A tryptophan closes the chain of the bacterial small ribosomal subunit protein uS7, the target of this work. It lay at one edge of the binding site, where the C-terminal helix and its tail adjoined a stretch of β-strand.

The target sequence was: MINELAQDQNTEQRNRELNRREQKFLFRTTNKNMPRHSYKKRVFKKDKLFDSLEVAKLINYIMINGKKSVAEGLVYKVMDELKKQFDEPLKLLHLAIENVAPIHEVKARRLGGASYLVPTEVRRERKLKLALNWIIDAAKARTNKEFHTFDQKLLAEIVEASKNQGAAIAKKLQTEKLADANKAFSHLKW

The starting design, a 63-residue minibinder, was: DSLMEIMVELLEALVENPDDAEEIAEQLKEAMKENRDGDDEDMAIARVMLQGIERFVAARENQ

Folding the sequences together gives this model.
């Protein structure tokens, strides 16, 4: 059975130089999913396995150098581990995203030849982008003392974010605090 | 401490003690040097924040 994880781990280590995409493809194909043809279409398509925009965006933001099958393998492994621990892994992922998404941020604007920071309400599409990227960055920043692989780091960060904990949540809080402080400073400029 | 965290602390300190603006600008410059390989968005925000503080300092010195 393709979910022989020890076998997949050994194969991935040996064949890293050869073709990561083909090794991860075997893991994906046992979960059968009707592929959607996408020839330069937008990333707004839902993912093949979970039929979820949030999962599709997570895959896209993790993807390096266009290696989508590698990113899919990582994300699907994380989702499978979430499913072992929680009844509804998609709801847990959504809660993590919702907790990390900021309400306000600062944006730079040019006015009369100078640049200013302006407190700005975050739109829905940008909320998803920021939340996912902060979760990914927080996972990357976790030390190997806790976890040895990125999928383990990402799993831990998603679970912590769902509990309003972790570095992604810290980033959200700092972002909102900076917007508040900038608003207060703007009142002093007069 | 991350650059973002430092920016929050310095901007809050500036609101509380506007007379410290020049020292706060210098501390922000040092934080930017120590975090130049950090998040590009945070660095971009820091550059605009520094410019704003420097304009504030200049305005107070002319008054």
């Amino acid at each position: 059975m393709i979910n022989e994880l020890a076998q997949d781990q050994n194969t991935e280590q040996r064949n890293r130089e050869l073709n990561r995409r083909e090794q991860k493809f075997l893991f994906r194909t046992t979960n059968k999913n009707m592929p959607r043809h996408s020839y330069k279409k937008r990333v707004f398509k839902k993912d093949k396995l979970f039929d979820s925009l949030e999962v599709a965006k997570l895959i896209n933001y993790i993807m390096i150098n266009g290696k989508k099958s590698v990113a899919e393998g990582l994300v699907y492994k994380v989702m499978d581990e979430l499913k072992k621990q929680f009844d509804e892994p998609l709801k847990l992922l959504h809660l993590a995203i919702e907790n990390v998404a900021p309400i306000h941020e600062v944006k730079a604007r040019r006015l009369g030849g100078a640049s200013y920071l302006v407190p700005t309400e975050v739109r829905r599409e940008r909320k998803l982008k920021l939340a996912l990227n902060w979760i990914i960055d927080a996972a990357k920043a976790r030390t190997n003392k806790e976890f040895h692989t990125f999928d383990q780091k990402l799993l831990a960060e998603i679970v912590e974010a769902s509990k309003n904990q972790g570095a992604a949540i810290a980033k959200k809080l700092q972002t909102e605090k900076l917007a508040d402080a900038n608003k207060a400073f703007s009142h002093l400029k007069w | 401490d991350s650059l973002m965290e430092i920016m929050v602390e310095l901007l809050e300190a500036l609101v509380e003690n506007p007379d410290d603006a020049e020292e706060i600008a210098e501390q922000l410059k040092e934080a930017m040097k120590e975090n130049r390989d950090g998040d590009d968005e945070d660095m971009a925000i820091a550059r605009v924040m520094l410019q704003g503080i420097e304009r504030f300092v200049a305005a107070r010195e002319n008054q």

Every structure and binding outcome described here came from computation, and none from experiment. Target residues at the site are all numbered above 100, and lower numbers belong to the binder. In its first helix, binder Met4, Met7, Val8, Leu11, Leu14 and Val15 lined the target helix from Gln174 to Leu188. In its third, Ile45, Val48 and Arg55 met the strands, and Phe56 covered Phe185 and Leu188. Each trial mutated the best design so far, termed the parent sequence.

Trial 1 introduced Leu11Met+Gly52Asp. Leu11 had rested against target Ala181, Asn182 and Phe185, while Gly52, in the third helix, only grazed Phe185. Upon mutation, the complex was predicted to form far less readily, and no reliable pose emerged. A more flexible side chain at 11 or a carboxylate near the aromatic ring could have been responsible.

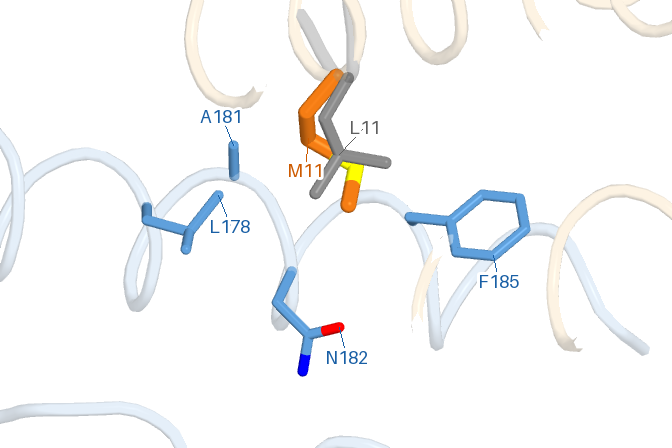
Leu11Met overlaid on the parent pose near Ala181, Asn182 and Phe185, with the old side chain gray, the new one orange and target residues blue. In every panel, a dashed line is a polar contact in that particular model; the description keeps to bonds found in a majority of the models.

Trial 2 tested Glu41Gln+Asp42Gly in the third helix. Glu41 had brushed target Arg126, and Asp42 had formed a salt bridge with Lys171. Versus the parent sequence, predicted binding was far worse, with no dependable placement. Both mutations removed negative charge near basic target residues, and glycine may also have loosened the helix.

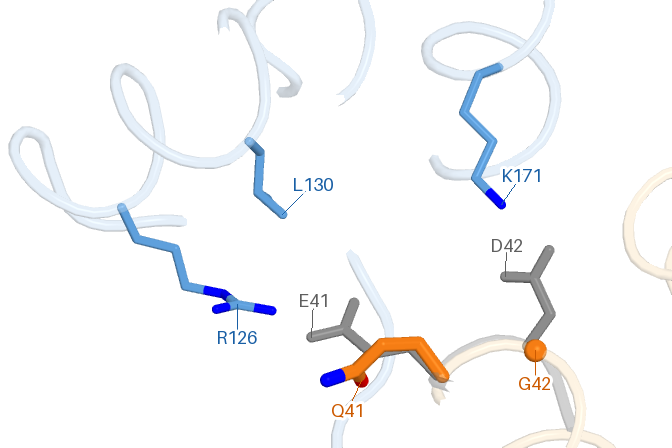
Glu41Gln+Asp42Gly overlaid on the parent pose near target Arg126 and Lys171.

Trial 3 made Met49Leu+Gln51Glu in the same helix, where the old residues had only skimmed target Leu117 and Ser115, respectively. With this pair, the binder was expected to bind more avidly, and it became the parent sequence. Leu49 now pressed against Leu117, Glu51 stayed marginal, and binder Arg55 gained contact with Ala114. A snugger hydrophobic fit against the strand was a plausible reason, although neither mutation was tested alone.

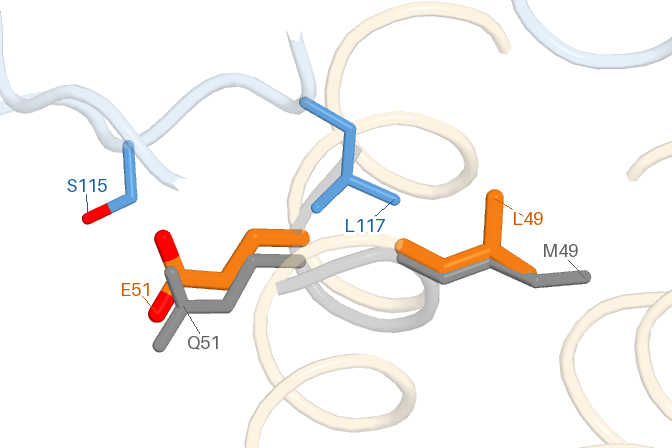
Met49Leu+Gln51Glu beside target Ser115 and Leu117.

Trial 4 examined Glu5Asp+Leu11Tyr in the first helix. Glu5 had leaned on target Gln174, and Leu11 on Ala181, Asn182 and Phe185. The computed verdict was a severely impaired binder that could not be docked with confidence. Tyrosine was perhaps too bulky so close to the target helix, while aspartate has less reach and helical propensity than glutamate.

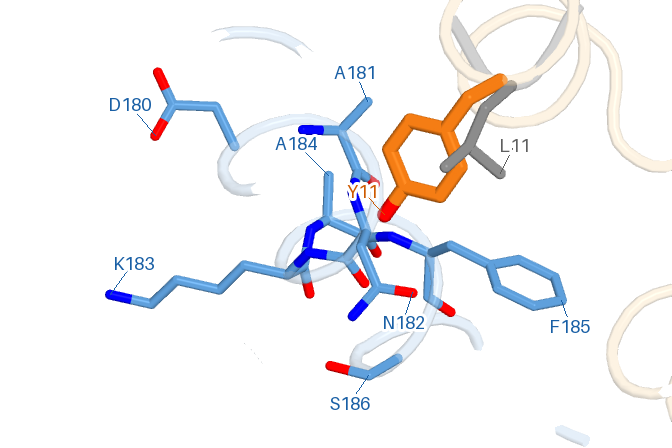
Leu11Tyr overlaid on the parent pose near target Ala181, Asn182 and Phe185.

Trial 5 combined Met4Leu+Ile45Leu+Arg47Trp. Met4 had contacted target Gln174 and Leu178, Ile45 had covered Val106 and Leu117, and Arg47 had no consistent partner. Upon these mutations, the modelled complex formed far less readily and lacked a credible pose. The earlier contacts did not explain a loss this large, since both interface substitutions were conservative.

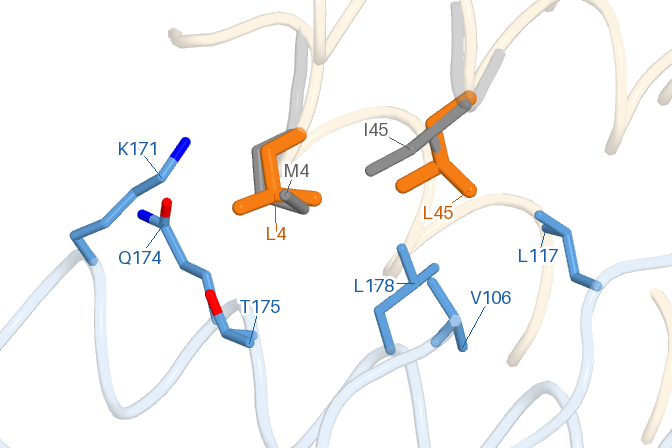
Met4Leu and Ile45Leu overlaid on the parent pose near target Val106, Leu117, Gln174 and Leu178.

Trial 6 introduced Ser2Thr+Gly52Gln. Ser2, in the N-terminal loop, by then only grazed target Gln174, and Gly52 lay at the fringe of Phe185 and Trp190. Versus the parent sequence, the variant was predicted to bind better, and both mutations were carried forward. Thr2 made no lasting contact, but Gln52 lay against Tyr116 and Leu117 and hydrogen-bonded to the Leu117 backbone. Glutamine probably filled space left by glycine while satisfying an exposed polar group on the strand.

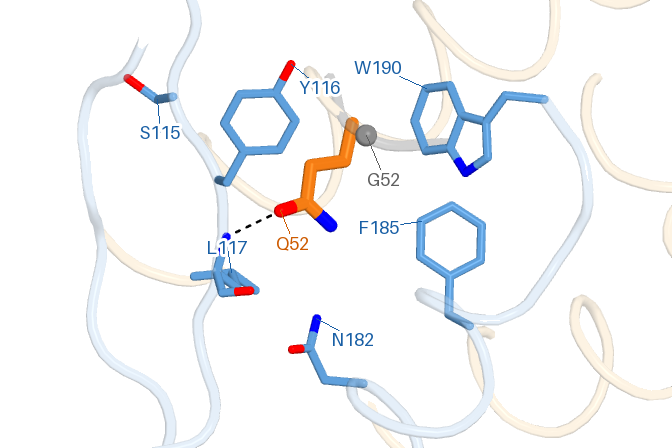
Gly52Gln among target Tyr116, Leu117, Phe185 and Trp190.

Trial 7 tested Met4Gln+Glu5Gln+Gln52Lys. Met4 and Glu5 had flanked target Gln174, Met4 also reaching Leu178, and Gln52 had bonded to the strand backbone. With these mutations, expected binding was far weaker, and the binder's position was unresolved. Lost hydrophobic cover at Leu178, a lost amide at 52 and added positive charge against a lysine-rich target were all possible causes.

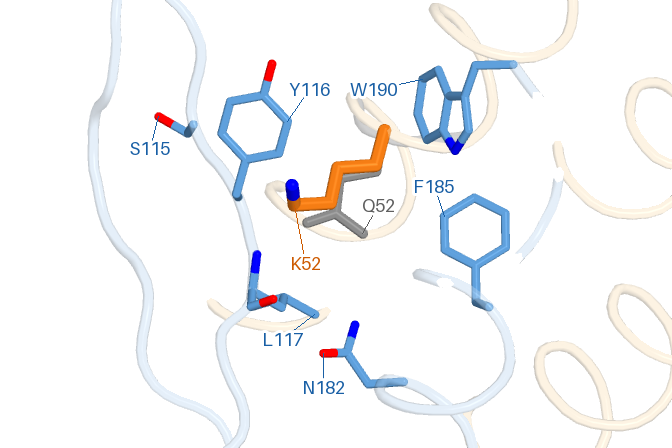
Gln52Lys overlaid on the parent pose near target Tyr116, Leu117 and Phe185.

Trial 8 made Met7Tyr+Val48Tyr. Met7 had touched target Leu178, and Val48 had sat against Ser115, Tyr116 and Leu117. The prediction was of a greatly impaired binder with no trustworthy pose. Either ring may have crowded the interface, particularly where the small valine had fitted against the strand.

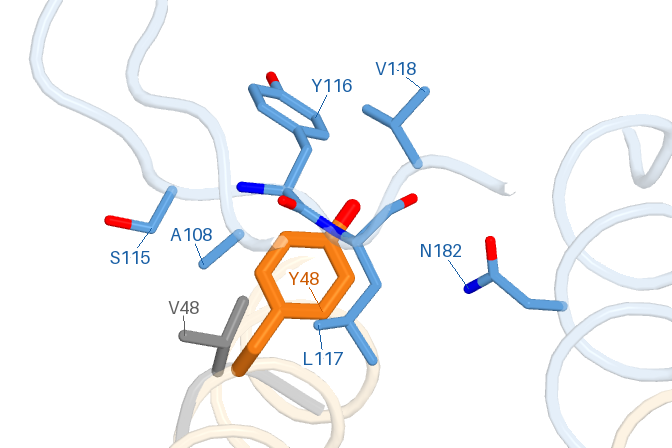
Val48Tyr overlaid on the parent pose near target Ser115, Tyr116 and Leu117.

Trial 9 combined Met4Leu+Asp42Tyr+Ala44Asp. Met4 had met target Gln174 and Leu178, Asp42 had paired with Lys171, and Ala44, also in the third helix, had no steady partner. Upon mutation, the complex was predicted to form more readily, and the variant became the parent sequence. Leu4 kept the methionine's contacts and added Lys171, against which Tyr42 also settled, while Asp44 remained unengaged. The salt bridges to Lys171 from both Asp42 and binder Asp39 disappeared. Covering the lysine's aliphatic stem apparently compensated, though the credit could not be apportioned.

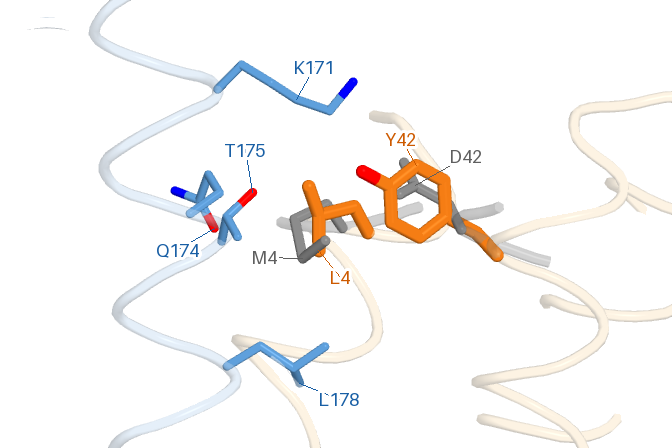
Met4Leu and Asp42Tyr near target Lys171, Gln174 and Leu178.

Trial 10 examined Glu12Gly+Tyr42Arg+Gln52Val. Glu12 had skimmed target Lys177 and Ala181, Tyr42 had covered Lys171, and Gln52 had engaged Tyr116 and Leu117. Versus the parent sequence, computed binding was far worse, and no convincing complex appeared. Glycine could have destabilized the first helix, arginine could have repelled Lys171, and valine could not supply the side-chain hydrogen bond.

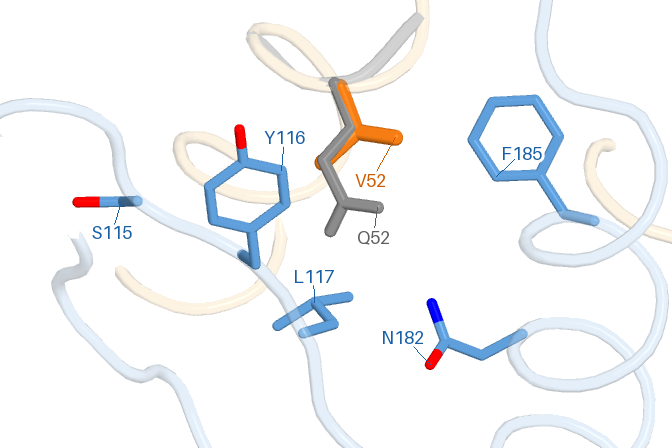
Gln52Val overlaid on the parent pose near target Tyr116, Leu117 and Phe185.

Trial 11 introduced Pro18Ala+Glu51Leu. Pro18, in the loop after the first helix, had lightly touched target Leu188, as Glu51 had Ser115. With this pair, the binder was expected to bind far less avidly. Neither new residue held a contact; binder Leu4 gained Thr175, and Val8 lost Gln174. These small shifts hardly explained the decline, which might instead have reflected a looser loop or a lost surface charge.

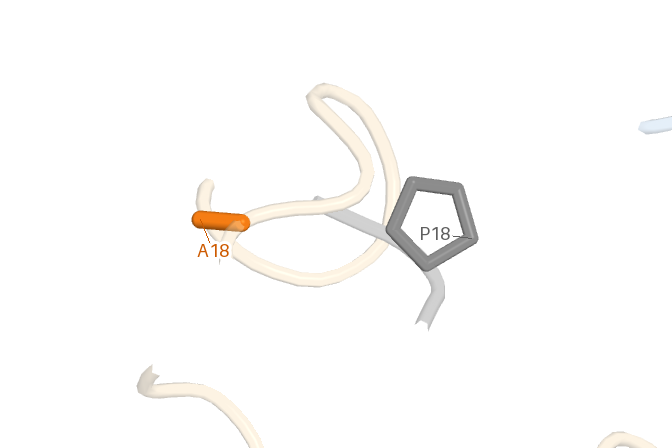
Pro18Ala, with the earlier binder overlaid on the new pose and no target residue near enough to draw.

Trial 12 tested Asp39Ser+Ile45Leu. Asp39, in a loop, no longer had a regular partner, and Ile45 lay on target Val106 and Leu117. The computed verdict was a roughly equivalent binder, and the parent sequence was retained. Ser39 stayed free, Leu45 preserved the isoleucine's contacts, and binder Pro18 closed on Leu188. The hydrophobic patch seemed to accept either isomer. Since Met4Leu had also been tolerated, suspicion for trial 5 fell on Arg47Trp, albeit in a different background.

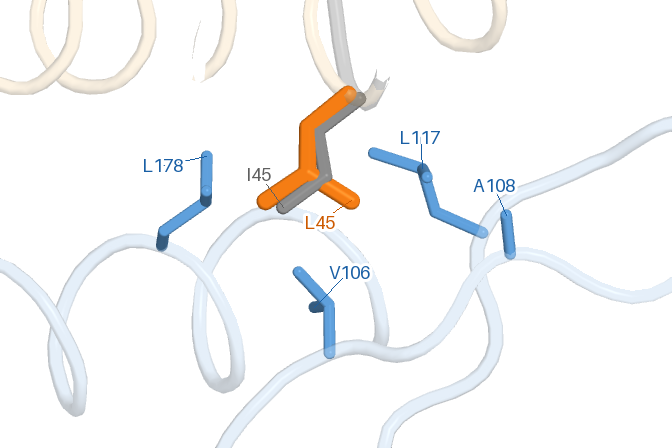
Ile45Leu beside target Val106 and Leu117.

Trial 13 made Tyr42Thr+Phe56Ile. Tyr42 had rested on target Lys171, and Phe56 by then spanned Phe185, Leu188 and Trp190. Upon mutation, the modelled complex formed less readily. Thr42 scarcely reached Lys171 and Ile56 retained only Phe185, although binder Asp39 regained its salt bridge. The smaller side chains presumably buried less surface than the rings had.

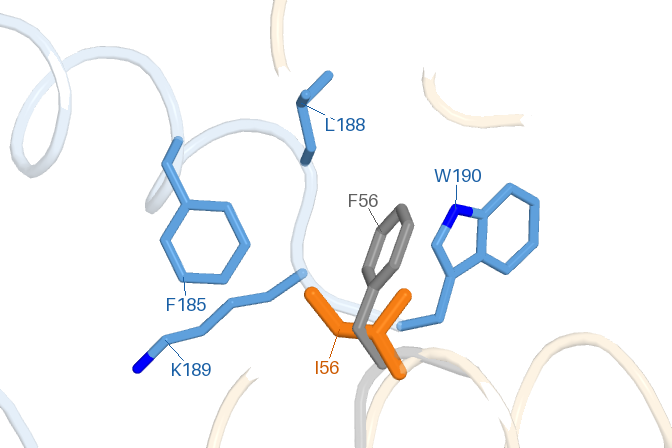
Phe56Ile near target Phe185, Leu188 and Trp190.

Trial 14 combined Pro18Ile+Val48Leu+Arg60Pro. Pro18 had grazed target Leu188, Val48 had fitted against Ser115 through Leu117, and Arg60, late in the third helix, had no stable contact. Versus the parent sequence, predicted binding was far worse, without a reliable pose. Proline may have broken the helix, leucine may have crowded the strand, or the loop may have needed its original proline.

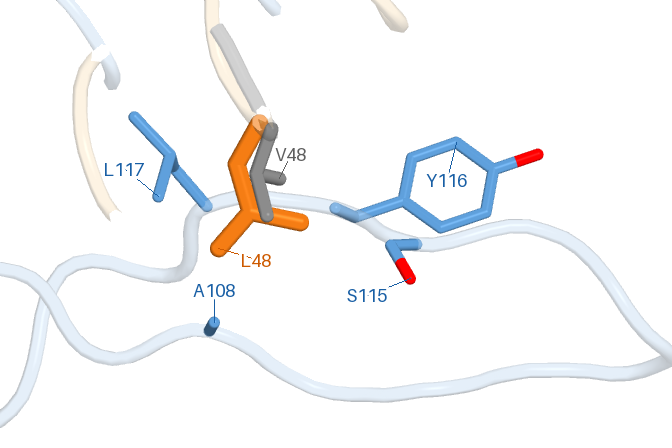
Val48Leu overlaid on the parent pose near target Ser115, Tyr116 and Leu117.

Trial 15 examined Phe56Gly+Ala59Val. Phe56 had bridged target Phe185, Leu188 and Trp190, and Ala59, a turn further along, had abutted Trp190. With these mutations, the binder was expected to bind less avidly. Gly56 only brushed Trp190, and Val59 made no persistent contact. Binder Leu14 and Ala21 picked up Trp190, and Pro18 met Leu188, but this apparently did not replace the lost ring.

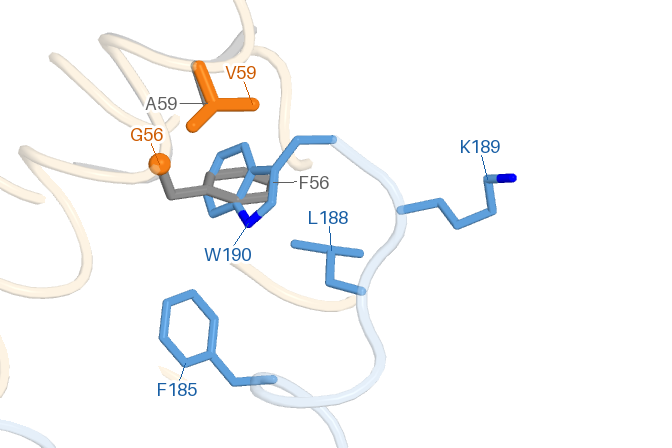
Phe56Gly+Ala59Val near target Phe185, Leu188 and Trp190.

The best design overall was that of trial 9, carrying Ser2Thr+Met4Leu+Asp42Tyr+Ala44Asp+Met49Leu+Gln51Glu+Gly52Gln. Its interface was modelled with confidence, and it was predicted to bind far better than the starting design.

Its sequence was: DTLLEIMVELLEALVENPDDAEEIAEQLKEAMKENRDGDDEYMDIARVLLEQIERFVAARENQ

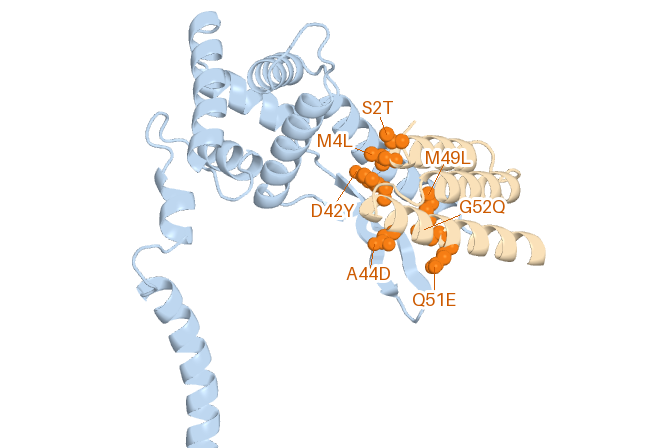
The final complex, with the target pale blue, the binder pale orange and side chains differing from the start as orange spheres.

Taken together, the predictions favored a largely hydrophobic face across the target's helix and strands. Aliphatic side chains at binder positions 4, 7, 8, 11, 14 and 15 followed the helix from Lys171 to Phe185. The strands suited isoleucine or leucine at 45, a compact valine at 48 and leucine at 49, with Gln52 and Arg55 hydrogen-bonding to the backbone of Leu117 and Ser115. Aromatic rings were favored at both ends of the site: Tyr42 against Lys171, and Phe56 against Phe185, Leu188 and the terminal Trp190.

The predictions disfavored variants that enlarged 7, 11 or 48, shrank the rings at 42 or 56, replaced Gln52 or Pro18, added net positive charge, or put glycine or proline into a helix. Because mutations were always made together, each of these preferences remained an inference.